This site on the ribonuclease VapC poses a problem of mixed chemistry: aromatic and aliphatic side chains lie among charged residues and loops with exposed backbone. A binder has to cover the nonpolar surface without stranding the polar groups beside it.

Target sequence: MRIVVLDTSALIRLYIPDGPFPDGLEEHLAAAWRAETTLVIPELALVEIAQVLWKKEKAGKIRPSESQEIIAAVMDLPLEVVGHRTFLMDSLTFARRHGLTVYDAVFLSLAAKRGAELVTADSRLKKAFIDSEKYI

Starting design, a helical minibinder of 85 residues: SLVEKIKEKFEKFKEEFKEELKKAKNDEEAVRLRYRSFFKLFQIVQKFFKENGGELTKEELKEIFKEFRDLREWVEKELEEFEEK

Structure prediction before any mutation:
Amino acid sequence: MRIVVLDTSALIRLYIPDGPFPDGLEEHLAAAWRAETTLVIPELALVEIAQVLWKKEKAGKIRPSESQEIIAAVMDLPLEVVGHRTFLMDSLTFARRHGLTVYDAVFLSLAAKRGAELVTADSRLKKAFIDSEKYI
Amino acid sequence: SLVEKIKEKFEKFKEEFKEELKKAKNDEEAVRLRYRSFFKLFQIVQKFFKENGGELTKEELKEIFKEFRDLREWVEKELEEFEEK
């Protein structure tokens, strides 16, 4: 069973026009619906999605009812949502090593802990993931 | 076929989008239409996969995602043409 971590940038682009899908997102989604792949996110990703939606509301791009619908749709995806307690210390280590915020490093440390691929539209995070695989 | 069923939903989406675009009076309404349309489009795909994903072949999934991707690009093109006016 393949395990794939999605970051907030990848997840939000499914629902709003924030840019092109990162490579592999469609294939991994299809595999998840076929139960061939486990999609995983940290709970932090849900908070970050809500923050993105709030910014779009303040900018007049979406209505509150649409934010509610989008959050409901995200909750209906075949996602394993995990807490951070068991990899928080590693997240801080990854942040120092790669010059990331701890918020971004959470996704990297989760991927490392689960032996997962990371799907992200953030080029800095993608580069950090590739670099971390070379030294594991 | 399942692929034909979702293509019918995509065609209905296109018709509805064109009608809503005709009603858009300014750039702000076009931006809201863009956001609503992108959400609606993936919602069609998400619901369809939730209901039918286990019955679809890899080839059918690839075809559906290609159609979805092409439709996203089509929406962007239509909105770019609107904004140029």

All structures and binding effects described here come from computation, not measurement. The binder meets the target mainly through its second and third helices. Each mutant is made from the best design so far and compared with it.

Predicted affinity following R34→P and Y35→L, both in helix 2, turns out much lower. Binder R34 lay against target P17 and hydrogen-bonded to its backbone; proline keeps neither contact and may also distort the helix. L35 retains the tyrosine's nonpolar contacts but cannot hydrogen-bond to target K56. Neither substitution is kept.

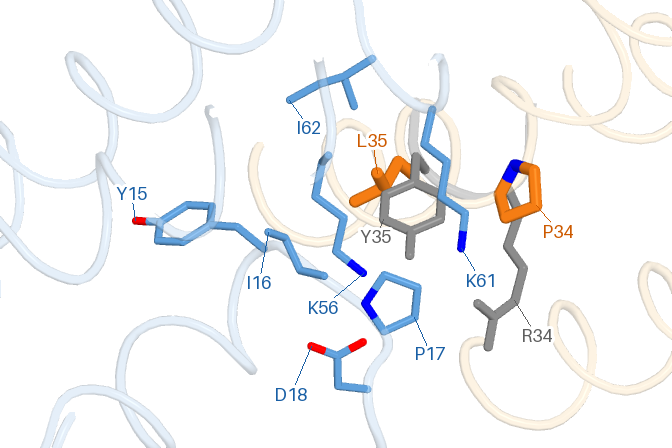
Y35→L and R34→P near target P17, K56 and I62, with old side chains gray, new ones orange and target residues blue. Dashes in these pictures mark polar contacts in a single prediction; the discussion ignores those that don't recur across predictions.

Y35→V with L61→I appears unfavorable to modelled binding, and the pair is dropped. The tyrosine reached target I16, P17, K56, K61 and I62, whereas the short valine reaches only I62. In helix 3, I61 keeps target A30 but loses target R34. Thinner coverage at either position could explain the decline.

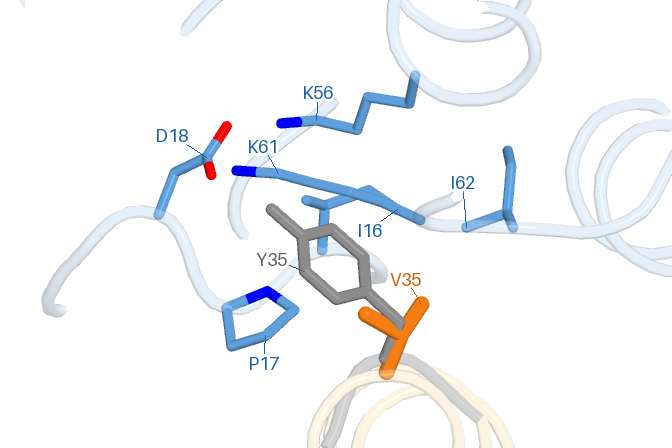
Y35→V beside target I16, P17, K56, K61 and I62.

With F38→H and F68→Y, predicted binding moves in neither direction. Histidine in helix 2 still rests on target P17, and tyrosine in helix 3 on target F21, so more polar rings seem able to serve. The starting design remains the best so far.

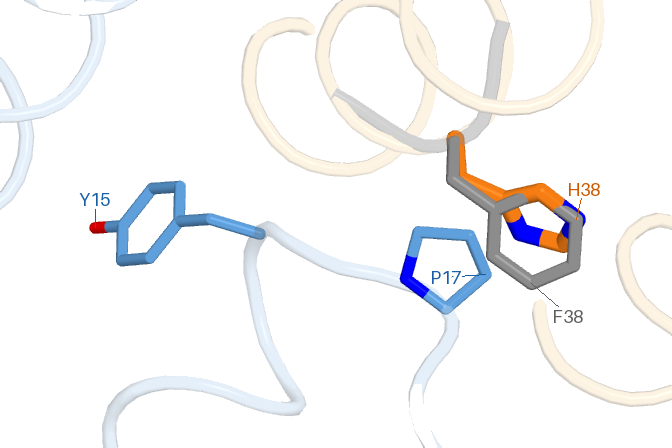
F38→H with target Y15 and P17.

F42→L with F68→Y is computed to harm binding and is set aside. In helix 2, F42 spans target L14, Y15 and L29, but leucine falls short of L29. Y68 still meets target F21 and was tolerated in the previous mutant, which suggests that the smaller residue at 42 is the cause.

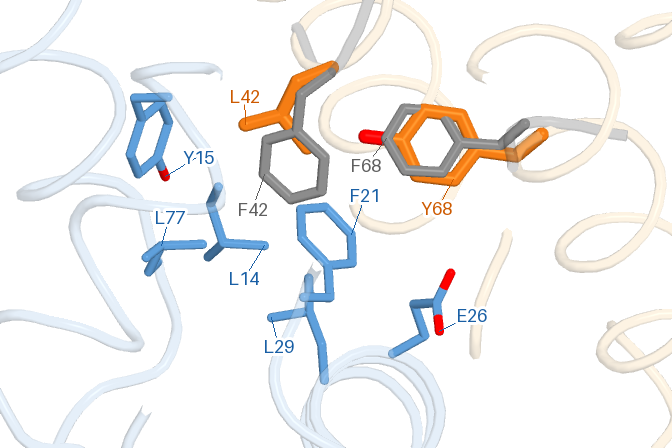
F42→L and F68→Y among target L14, Y15, F21 and L29.

Predicted affinity after F39→L and E76→R is essentially unchanged, so neither is adopted. L39, in helix 2, keeps target Y15 and I70 and gains E66, while losing E69, A73 and a backbone hydrogen bond to Y15. Binder E76 only grazed target P17, and arginine finds no lasting partner.

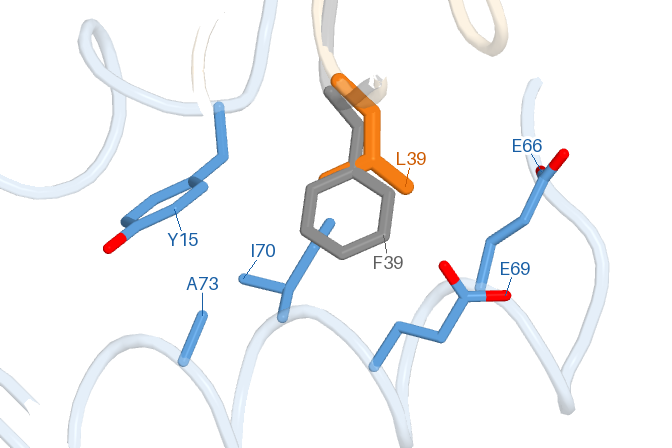
F39→L with target Y15, E66, E69, I70 and A73.

R32→A with Q46→I, both in helix 2, seems strongly unfavorable to predicted binding and is discarded. Alanine gives up the contact with target K61, though it also removes a positive charge near target R63. Q46 hydrogen-bonded to target Y15 and the backbone of A73. Isoleucine fits against target L29, W33 and L77 but supplies neither bond, a plausible source of the loss.

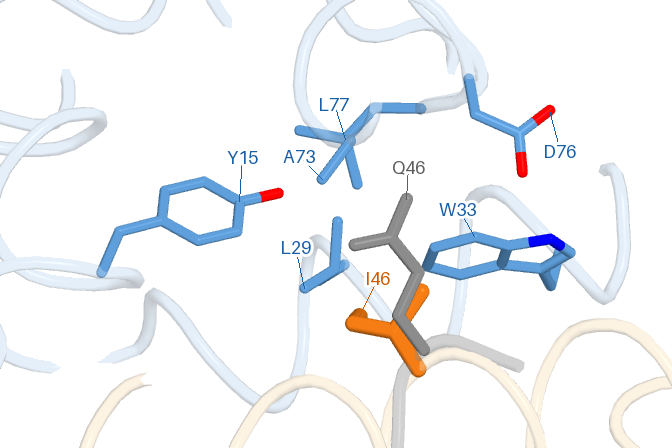
Q46→I amid target Y15, L29, W33, A73 and L77.

Y35→L with F68→W sends modelled binding sharply downward and is not retained. This time L35 touches only target I16 and I62, while W68 stays on target F21. Leucine at 35 has now appeared in two poor mutants, although the bulk of tryptophan may contribute here.

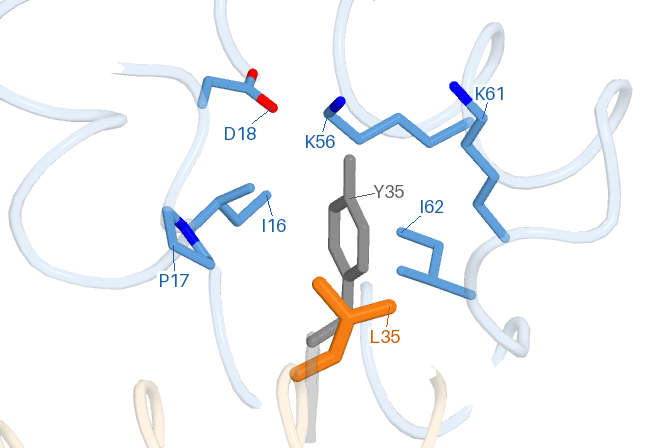
Y35→L near target I16, P17, K56 and I62.

R34→Y with F38→Y is predicted to benefit binding. Y34 stays against target P17 without the arginine's backbone hydrogen bond. F38 touched only P17, whereas Y38 also contacts target R13, Y15 and I16 and hydrogen-bonds to the R13 backbone. A hydroxyl anchoring the ring to exposed backbone may explain the gain, though neither substitution is tested alone. Both are carried forward, and binder Y35 no longer bonds to target K56.

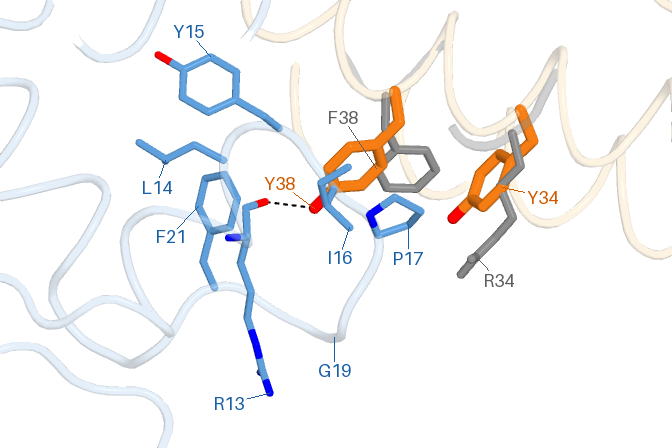
F38→Y and R34→Y beside target R13, Y15, I16 and P17.

Computed affinity following Y35→M and L61→F stays about level, and the pair is not taken up. Methionine retains only target P17, while F61 adds target W33 to the leucine's contacts with A30 and R34. A loss and a gain may cancel, or both may matter little.

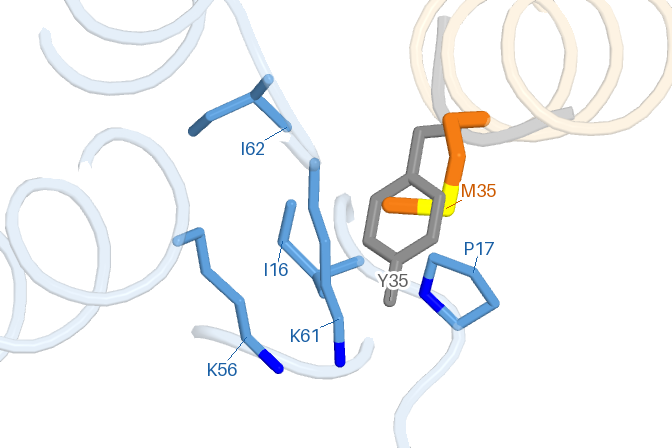
Y35→M with target I16, P17, K61 and I62.

Y38→L with F65→A appears highly unfavorable to modelled binding and is rejected. Leucine keeps only target P17, forfeiting the bond to the R13 backbone and the wider contact with that region. In helix 3, A65 still touches target E26 and adds E27. The contacts point toward position 38, but removing the large ring at 65 could also loosen the binder.

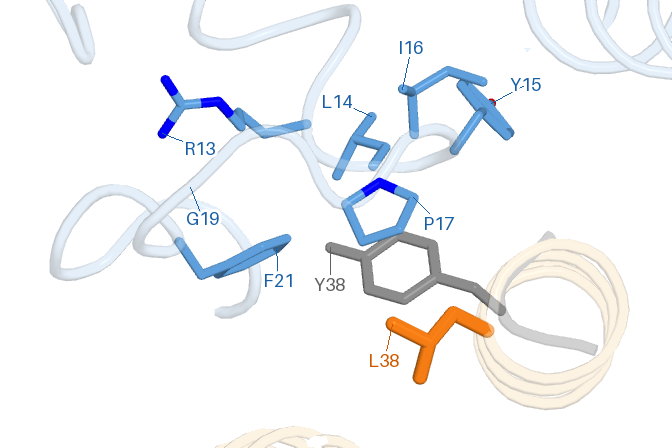
Y38→L near target R13, Y15, I16 and P17.

With Y38→V and Q46→I, predicted binding drops steeply, and neither is kept. Valine reaches target I16 and P17 but not R13 or Y15, and I46 touches only target W33. Both replace a hydrogen-bonding side chain with a branched hydrocarbon, probably leaving polar target groups unpaired.

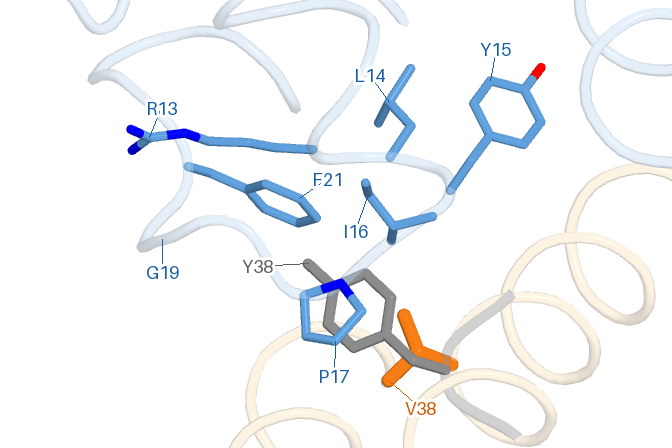
Y38→V against target I16 and P17, with R13 and Y15 nearby.

Q43→M with L61→F is beneficial for computed binding, and both enter the best design so far. In helix 2, Q43 had no persistent target contact; methionine settles against target Y15, E69, I70 and A73, a largely nonpolar patch suited to its flexible chain. F61 again adds target W33. Since F61 brought no net gain alongside Y35→M, M43 may matter more, but the two effects are not separated.

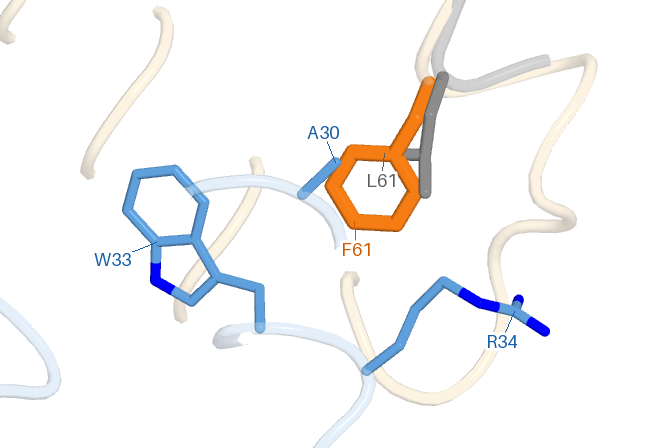
L61→F with target A30, W33 and R34.

Predicted affinity after R32→Q and F68→Y turns out much the same, so neither is adopted. By now binder R32 forms a salt bridge with target E66 and a hydrogen bond to the K61 backbone, while lying close to the like charge of R63. Glutamine bonds to the target G60 backbone instead, perhaps trading lost attraction for relieved repulsion. Y68 keeps target F21.

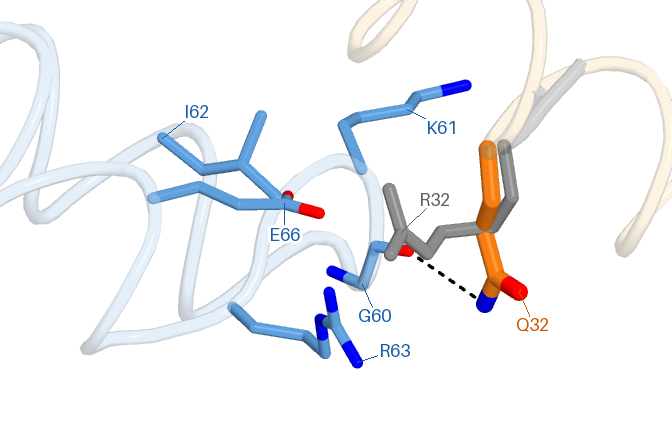
R32→Q near target G60, K61, R63 and E66.

G54→R with F68→Y seems inconsequential for modelled binding and is left out. Position 54, at the end of helix 2, only brushes target W33 as either residue. Y68 again lies on target F21, with no new bond from its hydroxyl.

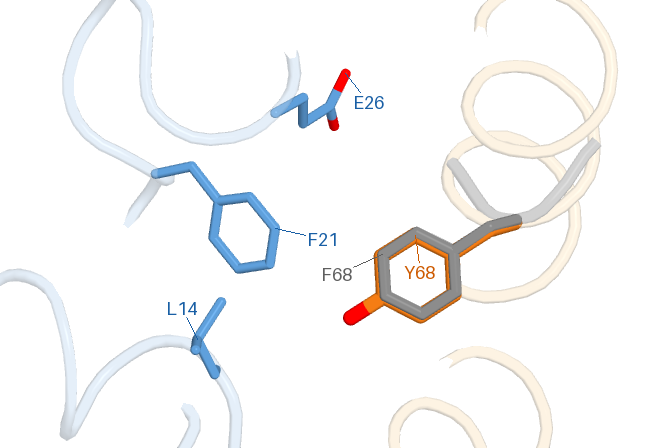
F68→Y with target L14, F21 and E26.

Y35→I and F68→L shift predicted binding neither up nor down, and are not kept. Isoleucine holds target P17 and K61 but loses I62, and L68 loses steady contact with target F21. The contacts do not explain why this is tolerated. An aromatic ring is apparently not essential at either position in this design.

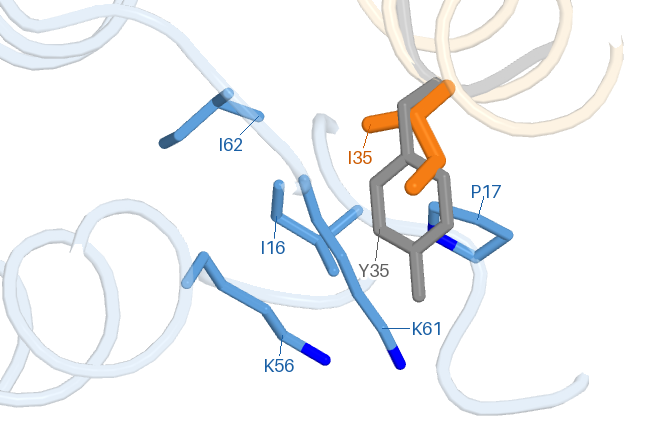
Y35→I near target P17, K61 and I62.

K40→R with F65→I has no appreciable effect on computed binding, and the best design so far stands. In helix 2, arginine preserves the lysine's salt bridge to target E69. I65 keeps target E26 but loses L29, apparently at little cost.

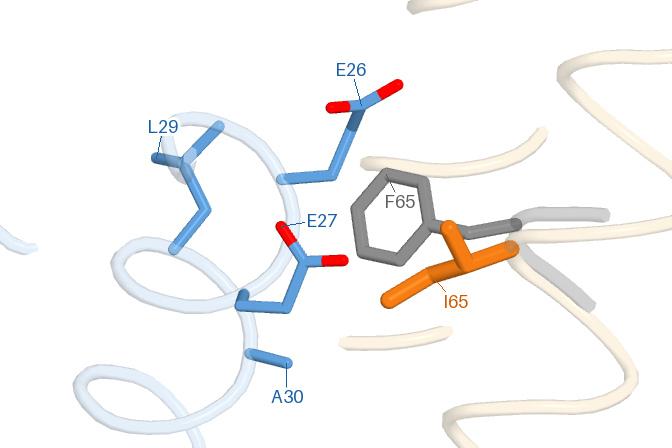
F65→I with target E26, L29 and A30.

The best design overall carries R34→Y, F38→Y, Q43→M and L61→F. It is predicted to bind better than the starting design, with a confidently modelled interface.

Final sequence: SLVEKIKEKFEKFKEEFKEELKKAKNDEEAVRLYYRSYFKLFMIVQKFFKENGGELTKEEFKEIFKEFRDLREWVEKELEEFEEK

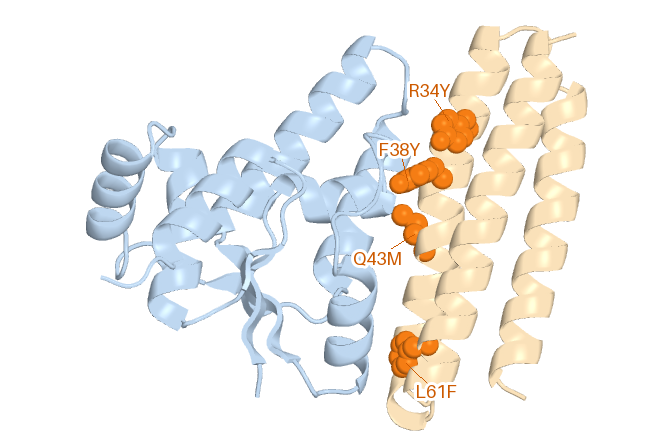
The final complex, with the target pale blue, the binder pale orange and side chains that differ from the start as orange spheres.

The predictions favor a binder whose second helix surrounds target Y15 with large nonpolar side chains and hydrogen-bonding groups. They favor tyrosine at 38 to reach the target R13 backbone, phenylalanine at 42 over target L14 and Y15, methionine at 43 against Y15, I70 and A73, and glutamine at 46 to bond with Y15 and the A73 backbone. Binder Y34 and Y35 cover target P17, and binder F49 and F61 meet target W33. Salt bridges complete the interface, joining binder K40, K50 and R69 to target E69, D76 and E26, respectively.

Binder positions 32, 39, 40, 54, 65, 68 and 76 each tolerate some change without a predicted gain. Position 35 is less clear, accepting methionine or isoleucine in later designs while leucine and valine accompany losses in the starting one. The predictions argue against proline at 34, leucine or valine at 38, leucine at 42 and isoleucine at 46, although each of these inferences rests on paired substitutions.